User: The target is vacuolar protein sorting-associated protein 28 homolog, from Protostomia.

Target sequence: MCKYKMDCPAALERIKEGRPITIKDDKMNISKSIADFVSLSITVMDKLRMDMHAVDQIYPDLKELYEIMSRLSILPSDFEGRDKVKCWIDKLDGMTASDVLSESESRQLVFDIESSYNAFDRVLHTSS

Starting antibody Fv, numbered sequentially along each chain: VH: EVQLVESGGGLIQPGGSLRLSCVVSGFTVSRYYMSWIRQAPGKGLEWVSVILREGWTFYADSVKGRFTISRDSSQNTLYLQMNSLRAEDTAVYYCARTYTPEAAWGQGTLVTVSS VL: DIQMTQSPSPLSASVGDRVTITCQASQDISSYLNWYQQKPGKAPKLLIHDATSLAAGVPSRFSGSGSGTDFTFTISSLQPEDIATYYCQQDKSPSLTFGGGTKVEIK

This is the structural model for those sequences.
Amino acid sequence: MCKYKMDCPAALERIKEGRPITIKDDKMNISKSIADFVSLSITVMDKLRMDMHAVDQIYPDLKELYEIMSRLSILPSDFEGRDKVKCWIDKLDGMTASDVLSESESRQLVFDIESSYNAFDRVLHTSS
Amino acid sequence: EVQLVESGGGLIQPGGSLRLSCVVSGFTVSRYYMSWIRQAPGKGLEWVSVILREGWTFYADSVKGRFTISRDSSQNTLYLQMNSLRAEDTAVYYCARTYTPEAAWGQGTLVTVSS
Amino acid sequence: DIQMTQSPSPLSASVGDRVTITCQASQDISSYLNWYQQKPGKAPKLLIHDATSLAAGVPSRFSGSGSGTDFTFTISSLQPEDIATYYCQQDKSPSLTFGGGTKVEIK
Repeated sequence: MCKYKMDCPAALERIKEGRPITIKDDKMNISKSIADFVSLSITVMDKLRMDMHAVDQIYPDLKELYEIMSRLSILPSDFEGRDKVKCWIDKLDGMTASDVLSESESRQLVFDIESSYNAFDRVLHTSS
Repeated sequence: EVQLVESGGGLIQPGGSLRLSCVVSGFTVSRYYMSWIRQAPGKGLEWVSVILREGWTFYADSVKGRFTISRDSSQNTLYLQMNSLRAEDTAVYYCARTYTPEAAWGQGTLVTVSS
Repeated sequence: DIQMTQSPSPLSASVGDRVTITCQASQDISSYLNWYQQKPGKAPKLLIHDATSLAAGVPSRFSGSGSGTDFTFTISSLQPEDIATYYCQQDKSPSLTFGGGTKVEIK
């Protein structure tokens, strides 16, 4: 398999000749962080779909999402997805663990997570 | 070239049902947020519904429970199932790619619900 | 839902005039505000996205400003082809709401 229009059994081996091991390790870490972001975003949306709206059900996931995005150097410093998640963390910081998001808050959270994921996907397409 | 073409509008009696279709080309319908927006004759724009990339759907209060947005990626088509139609649902219905700087709209299809 | 209040409506101006339309949101929408132009019998056309950014192919006489709850749309020098109805529209929430529209007419 290959890029854009290339067939690619040719990959490659490839790359490790001209590159330090650190660069290869960095690419593997980035790939893991991307996978973690996608998996966790889907998990949060699935929880909200199942009416799991309590702060203690959602807050840890949002904190982890924020931390993942903070490690991803490919994201611009003003990445809107990071800001949306941060705003939710700040809001939930002011609540108690057993507090429950209202229906309108839950709708907005689903939308904000989905749009963060959508914005993230667009960054991946432009970084190639 | 990006194109959105609505169809399925027409004259229907109150309480009736219609299904609107929007065939899109130049992009994949499931990779964008897709909305239905309507405009009653001589009136402003009113959002009706949106479907997100992961399939979440949202509706205006005025249509909740009566209308259903859906899509078929194999046909690259967006749908609006409209049930229990009322006179106030009379409007031109637009299919639109929304929540993006690359917004795109169809030319609309007229739905008339006569009492 | 986030309510969008738009003024004035309608608006009459002469060719060459500076035209200003304002839009107020019922809650903070940051810069998630778009401006649309709709000519009679046509679908709406996006002019400004993210409050201030000009959409592709849109003439530079159109501009937008503001953030939070108060937004302004400006046509620096009104042209005859700018006769249309203009709508503000927020896309911060899943309930994508429009202002009531401003019909711009030539005196």

All structures here, and all verdicts on whether a swap strengthens, weakens or maintains binding, are computed rather than measured.

Heavy-chain Trp56, in CDR-H2, rests against the target's Arg49 and Val110. What does Trp56→Asp do?

Expert: Predicted affinity falls sharply, and no reliable pose emerges. A small carboxylate probably cannot replace the indole's broad nonpolar surface. The starting design remains the reference.

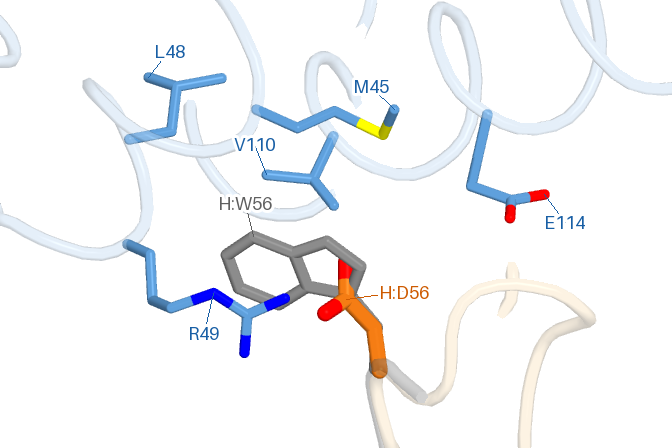
Heavy-chain Trp56→Asp overlaid on the earlier pose, with the old side chain gray, the new one orange and target residues, including Arg49 and Val110, blue. Each close-up shows one of several predicted models, with close polar atoms joined by dashes; the text follows the consensus of the predictions, so the two can differ.

User: Next is heavy-chain Tyr33→Trp + Tyr99→Ile. Tyr33, in CDR-H1, touches the target's Phe111, Glu114 and Asn118 and hydrogen-bonds to Glu114 and Ser115. Tyr99, in CDR-H3, meets Phe111.

Expert: Computed binding goes up, making this the reference. Trp33 covers the target's Phe111, Glu114 and Ser115 and keeps a hydrogen bond to Glu114, while Ile99 only grazes Asn118 and Arg122. The larger ring may fit this helix better, but neither swap can be credited alone.

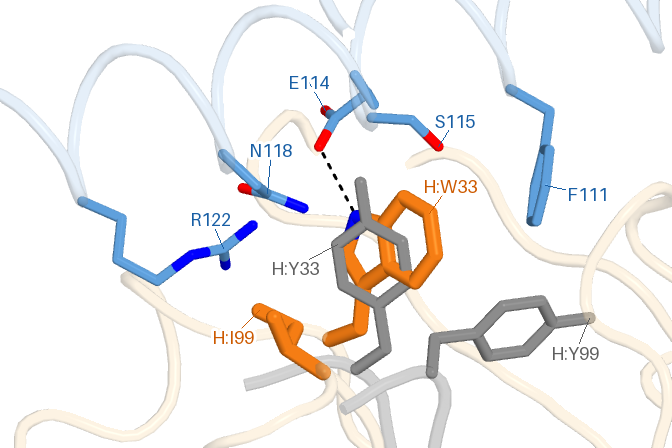
Heavy-chain Tyr33→Trp + Tyr99→Ile near target Phe111, Glu114, Ser115, Asn118 and Arg122.

User: Heavy-chain Arg53, in CDR-H2, salt-bridges the target's Asp121, hydrogen-bonds to Asn118, lies against Tyr117 and bonds through its backbone to Glu114. How about Arg53→Tyr?

Expert: Predicted affinity falls steeply, leaving the antibody's placement uncertain. A rigid, neutral ring cannot form that salt bridge and may fit poorly here.

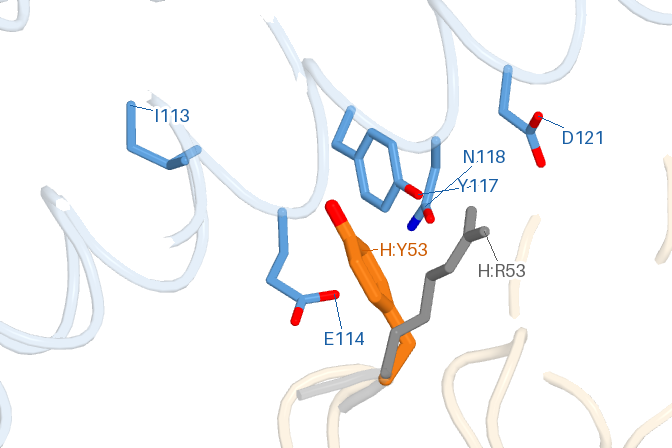
Heavy-chain Arg53→Tyr overlaid on the earlier pose, near target Tyr117, Asn118 and Asp121.

User: Its neighbor, heavy-chain Glu54, touches the target's Met45 and makes backbone hydrogen bonds to Arg49 and Glu114. What comes of Glu54→Phe?

Expert: Predicted affinity rises, and the reference takes on Phe54. The backbone bonds persist, and the ring nestles among the target's Ile42, Met45, Glu114 and Tyr117. This largely nonpolar patch likely prefers a ring to a negative charge, especially beside Glu114.

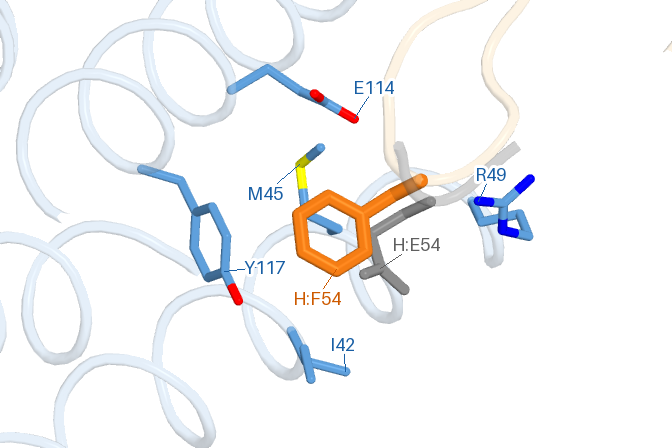
Heavy-chain Glu54→Phe among target Ile42, Met45, Arg49, Glu114 and Tyr117.

User: What about heavy-chain Arg53→Met, where arginine engages the target's Glu114, Tyr117, Asn118 and Asp121?

Expert: Computed binding goes down a long way. The pose shifts, Met53 contacts only the target's Glu114, and heavy-chain Phe54 leaves Ile42. A flexible chain is apparently insufficient without arginine's charged, hydrogen-bonding tip.

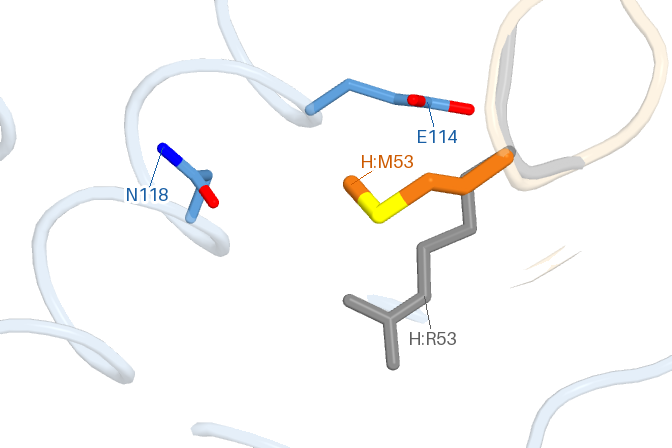
Heavy-chain Arg53→Met near target Glu114 and Asn118, with the old binder overlaid on the new pose.

User: Consider light-chain Tyr32→Glu + Ser93→Thr. Tyr32, in CDR-L1, leans on the target's Lys84, and Ser93, in CDR-L3, brushes Gln108 and Phe111.

Expert: This design becomes the reference, as computed binding goes up. Glu32 forms a salt bridge with the target's Lys84, while Thr93 stays as peripheral as serine was. The charge pair is a plausible cause, though the swaps are not separated.

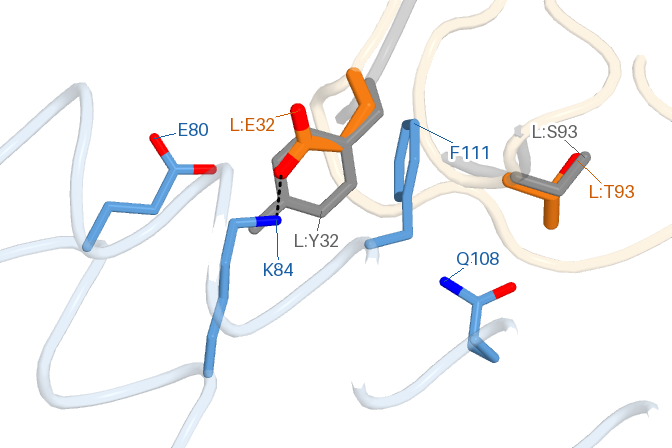
Light-chain Tyr32→Glu + Ser93→Thr near target Glu80, Lys84, Gln108 and Phe111.

User: And heavy-chain Leu52→His + Phe54→His? Leu52, in CDR-H2, sits against the target's Phe111 and Glu114, and Phe54 against Ile42, Met45, Glu114 and Tyr117.

Expert: Predicted affinity falls heavily, with no trustworthy arrangement of the complex. Polar imidazoles may be poor substitutes at these hydrophobic contacts, and either could be responsible.

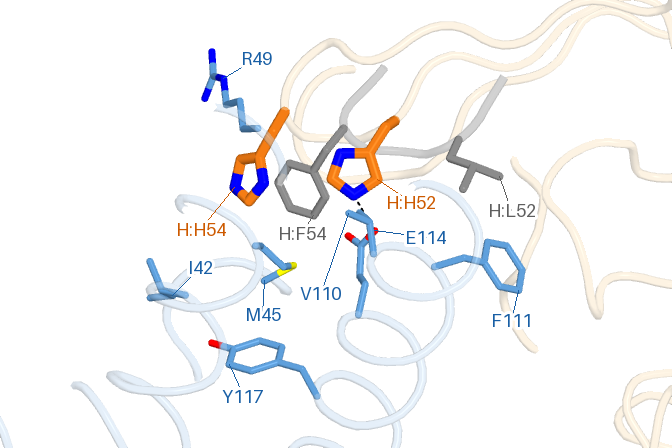
Heavy-chain Leu52→His + Phe54→His near target Ile42, Met45, Phe111, Glu114 and Tyr117.

User: Heavy-chain Leu52→Arg changes just the leucine beside the target's Phe111 and Glu114. What happens?

Expert: Computed binding goes down sharply. Arg52 salt-bridges the target's Glu114 and hydrogen-bonds to Ser115 and the Phe111 backbone. However, heavy-chain Trp33 loses its hold on Glu114, and heavy-chain Arg31 loses its salt bridge to Asp121. The long, charged side chain seems to gain contacts at its neighbors' expense.

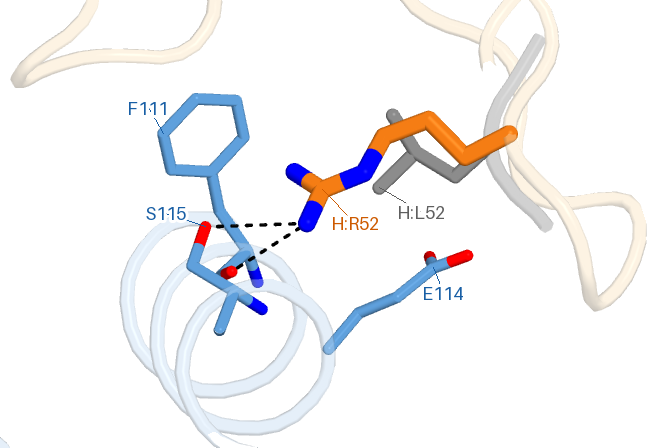
Heavy-chain Leu52→Arg beside target Phe111, Glu114 and Ser115.

User: Heavy-chain Phe58, in CDR-H2, lies along the target's Arg107. How does Phe58→Asp fare?

Expert: Predicted affinity falls. Asp58 salt-bridges the target's Arg107, and heavy-chain Glu102 pairs with Arg122. But heavy-chain Thr57 loses its backbone bond to Arg107, Trp56 trades target Leu48 for Arg107, and heavy-chain Pro101 leaves Arg122. The ring's packing is probably worth more than exposed charge pairs.

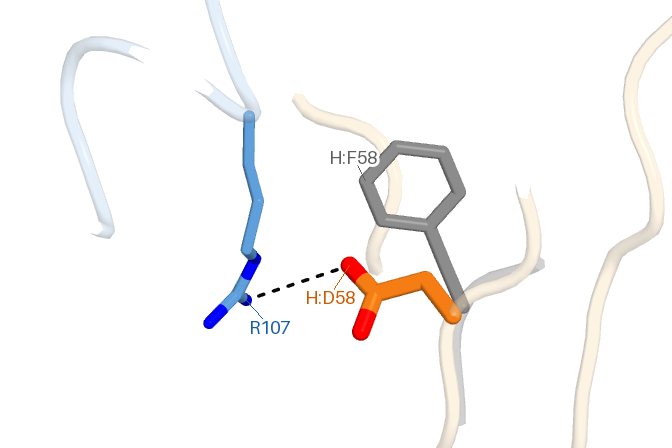
Heavy-chain Phe58→Asp beside target Arg107.

User: Light-chain Lys92, in CDR-L3, hydrogen-bonds through its backbone to the target's Gln108. What about Lys92→Asn?

Expert: Computed binding holds about level, and the reference keeps lysine. Asn92 makes the same backbone bond, which likely explains why the side chain matters little.

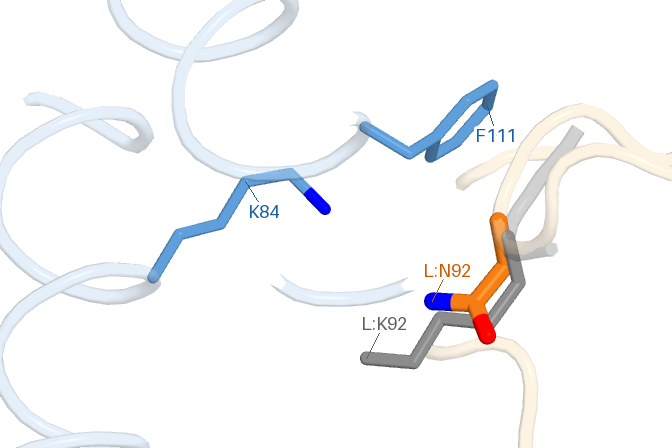
Light-chain Lys92→Asn near target Lys84 and Phe111.

User: Take heavy-chain Arg53→Lys + light-chain Pro94→Gly. Arg53 reaches the target's Glu114, Tyr117, Asn118 and Asp121, and Pro94, in CDR-L3, rests on Phe111.

Expert: Here computed binding goes down. Lys53 keeps the other contacts but misses the target's Asp121, as does heavy-chain Arg31. Gly94 only skims Gln108 and Phe111. Lysine's shorter reach, the missing proline ring or both may account for it.

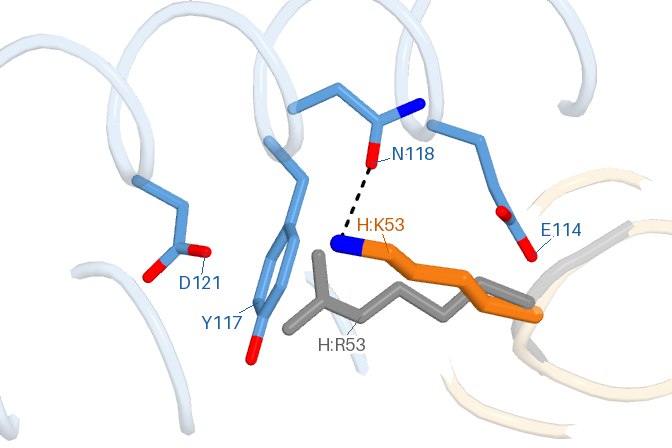
Heavy-chain Arg53→Lys near target Glu114, Tyr117, Asn118 and Asp121.

User: Heavy-chain Gly55, in CDR-H2, has only a glancing contact with the target's Glu114. What does Gly55→Ile do?

Expert: Predicted affinity falls markedly. Ile55 makes no lasting contact with the target, so contacts do not explain this. The loop may need a backbone turn that glycine allows and branched isoleucine resists.

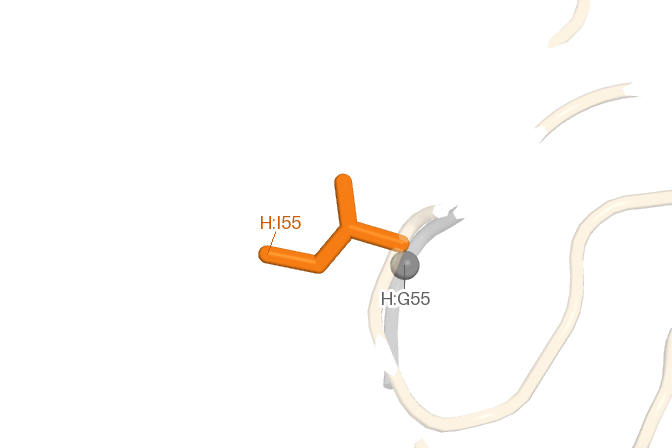
Close-up of heavy-chain Gly55→Ile, with no target residue near enough to draw.

User: How about heavy-chain Phe54→Met + light-chain Pro94→Lys? Phe54 occupies the target's patch around Ile42, Met45 and Tyr117, and Pro94 touches Phe111.

Expert: Computed binding goes down steeply, and the binding mode is unresolved. Methionine may fill the patch less well than a flat ring, or lysine may be unwelcome beside the target's Phe111.

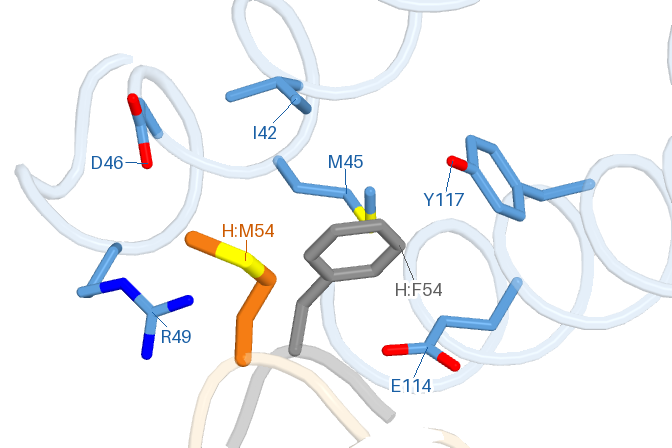
Heavy-chain Phe54→Met overlaid on the earlier pose, near target Ile42, Met45, Glu114 and Tyr117.

User: Next is heavy-chain Phe54→Tyr + light-chain Asp91→His. Phe54 contacts the target's Ile42, Met45, Glu114 and Tyr117, while Asp91, in CDR-L3, hardly reaches Phe111.

Expert: Predicted affinity is essentially unchanged, so the reference stands. Tyr54 stays against the target's Ile42 and Met45 and adds a hydrogen bond to Asp46, but no longer packs against Glu114 or Tyr117. Heavy-chain Arg31 loses Asp121, and His91 remains marginal. Gains and losses may cancel.

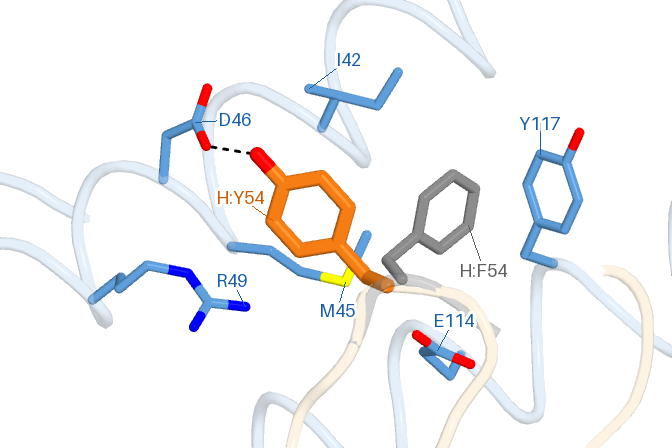
Heavy-chain Phe54→Tyr near target Ile42, Met45, Asp46 and Tyr117.

User: And heavy-chain Phe54→Lys + light-chain Leu96→Tyr? Phe54 sits in that same target patch, and Leu96, in CDR-L3, presses on the target's Phe111.

Expert: Predicted affinity falls a great deal, and no dependable pose is found. A charge in the nonpolar patch could be costly, as could extra bulk against Phe111; the effects cannot be disentangled.

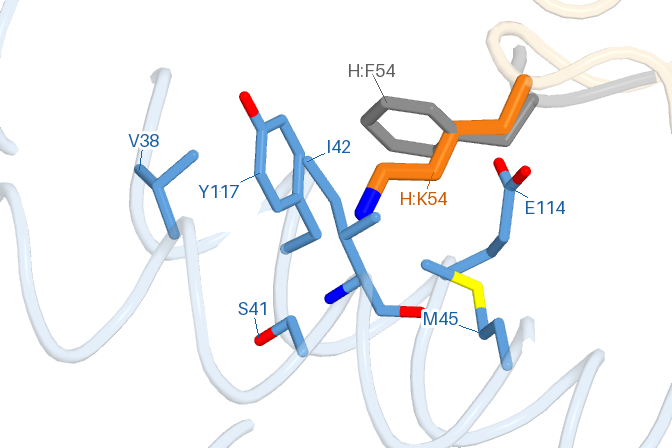
Heavy-chain Phe54→Lys overlaid on the earlier pose, near target Ile42, Met45, Glu114 and Tyr117.

User: Light-chain Pro94 contacts the target's Phe111. What happens with Pro94→Tyr?

Expert: Computed binding stays about the same, and the reference retains proline. Tyr94 spreads over the target's Arg107, Gln108 and Phe111, and light-chain Thr93 settles against Gln108. The added contacts bring no clear benefit; perhaps either ring covers Phe111 adequately.

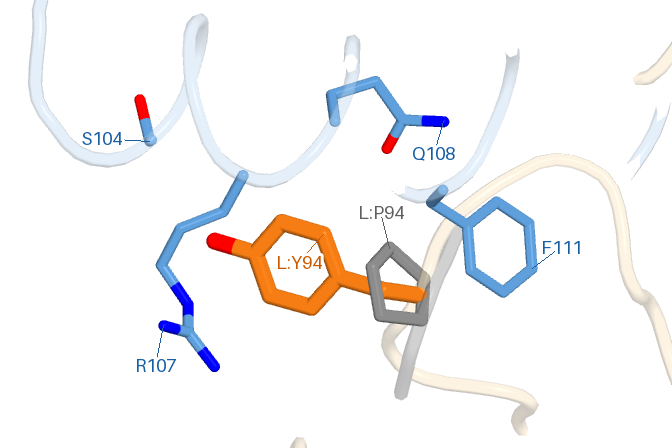
Light-chain Pro94→Tyr near target Arg107, Gln108 and Phe111.

User: Which design is best overall?

Expert: The one carrying heavy-chain Tyr33→Trp + Glu54→Phe + Tyr99→Ile and light-chain Tyr32→Glu + Ser93→Thr. Its predicted affinity is far above that of the start, and its interface is modelled with confidence.

Final sequence: VH: EVQLVESGGGLIQPGGSLRLSCVVSGFTVSRYWMSWIRQAPGKGLEWVSVILRFGWTFYADSVKGRFTISRDSSQNTLYLQMNSLRAEDTAVYYCARTITPEAAWGQGTLVTVSS VL: DIQMTQSPSPLSASVGDRVTITCQASQDISSELNWYQQKPGKAPKLLIHDATSLAAGVPSRFSGSGSGTDFTFTISSLQPEDIATYYCQQDKTPSLTFGGGTKVEIK

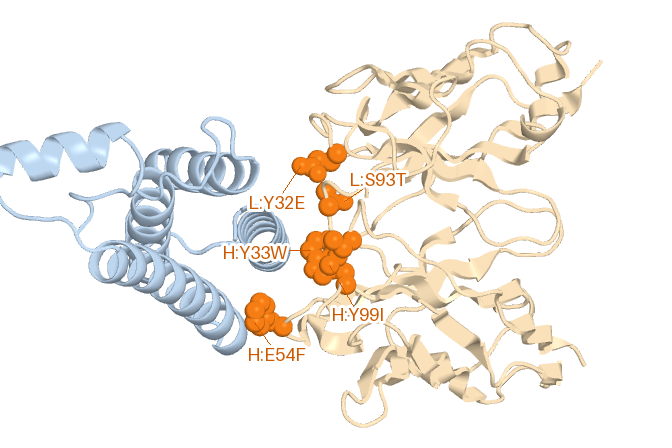
The final complex, with the target pale blue, the binder pale orange and side chains that differ from the start as orange spheres.

User: What does this target want from a binder?

Expert: The predictions favor close packing along the target helix from Arg107 to Arg122, led by CDR-H2. On the heavy chain, that means a large aromatic at 56, Phe at 58 against the target's Arg107, and Phe or possibly Tyr at 54 against its Ile42 and Met45. Heavy-chain Arg53 supplies the link to target Asn118 and Asp121, and Gly55 appears to shape the loop.

The target's Phe111 is best surrounded by heavy-chain Trp33 and Leu52 and light-chain Pro94 and Leu96, while light-chain Glu32 complements its Lys84. The support for Trp33, Leu96 and Glu32 comes only from paired swaps. Light-chain 92 tolerates Asn, and 94 tolerates Tyr.

The predictions argue against replacing heavy-chain Arg53, adding bulk at Gly55, or putting charges at heavy-chain 52, 56 or 58, even where a new salt bridge forms.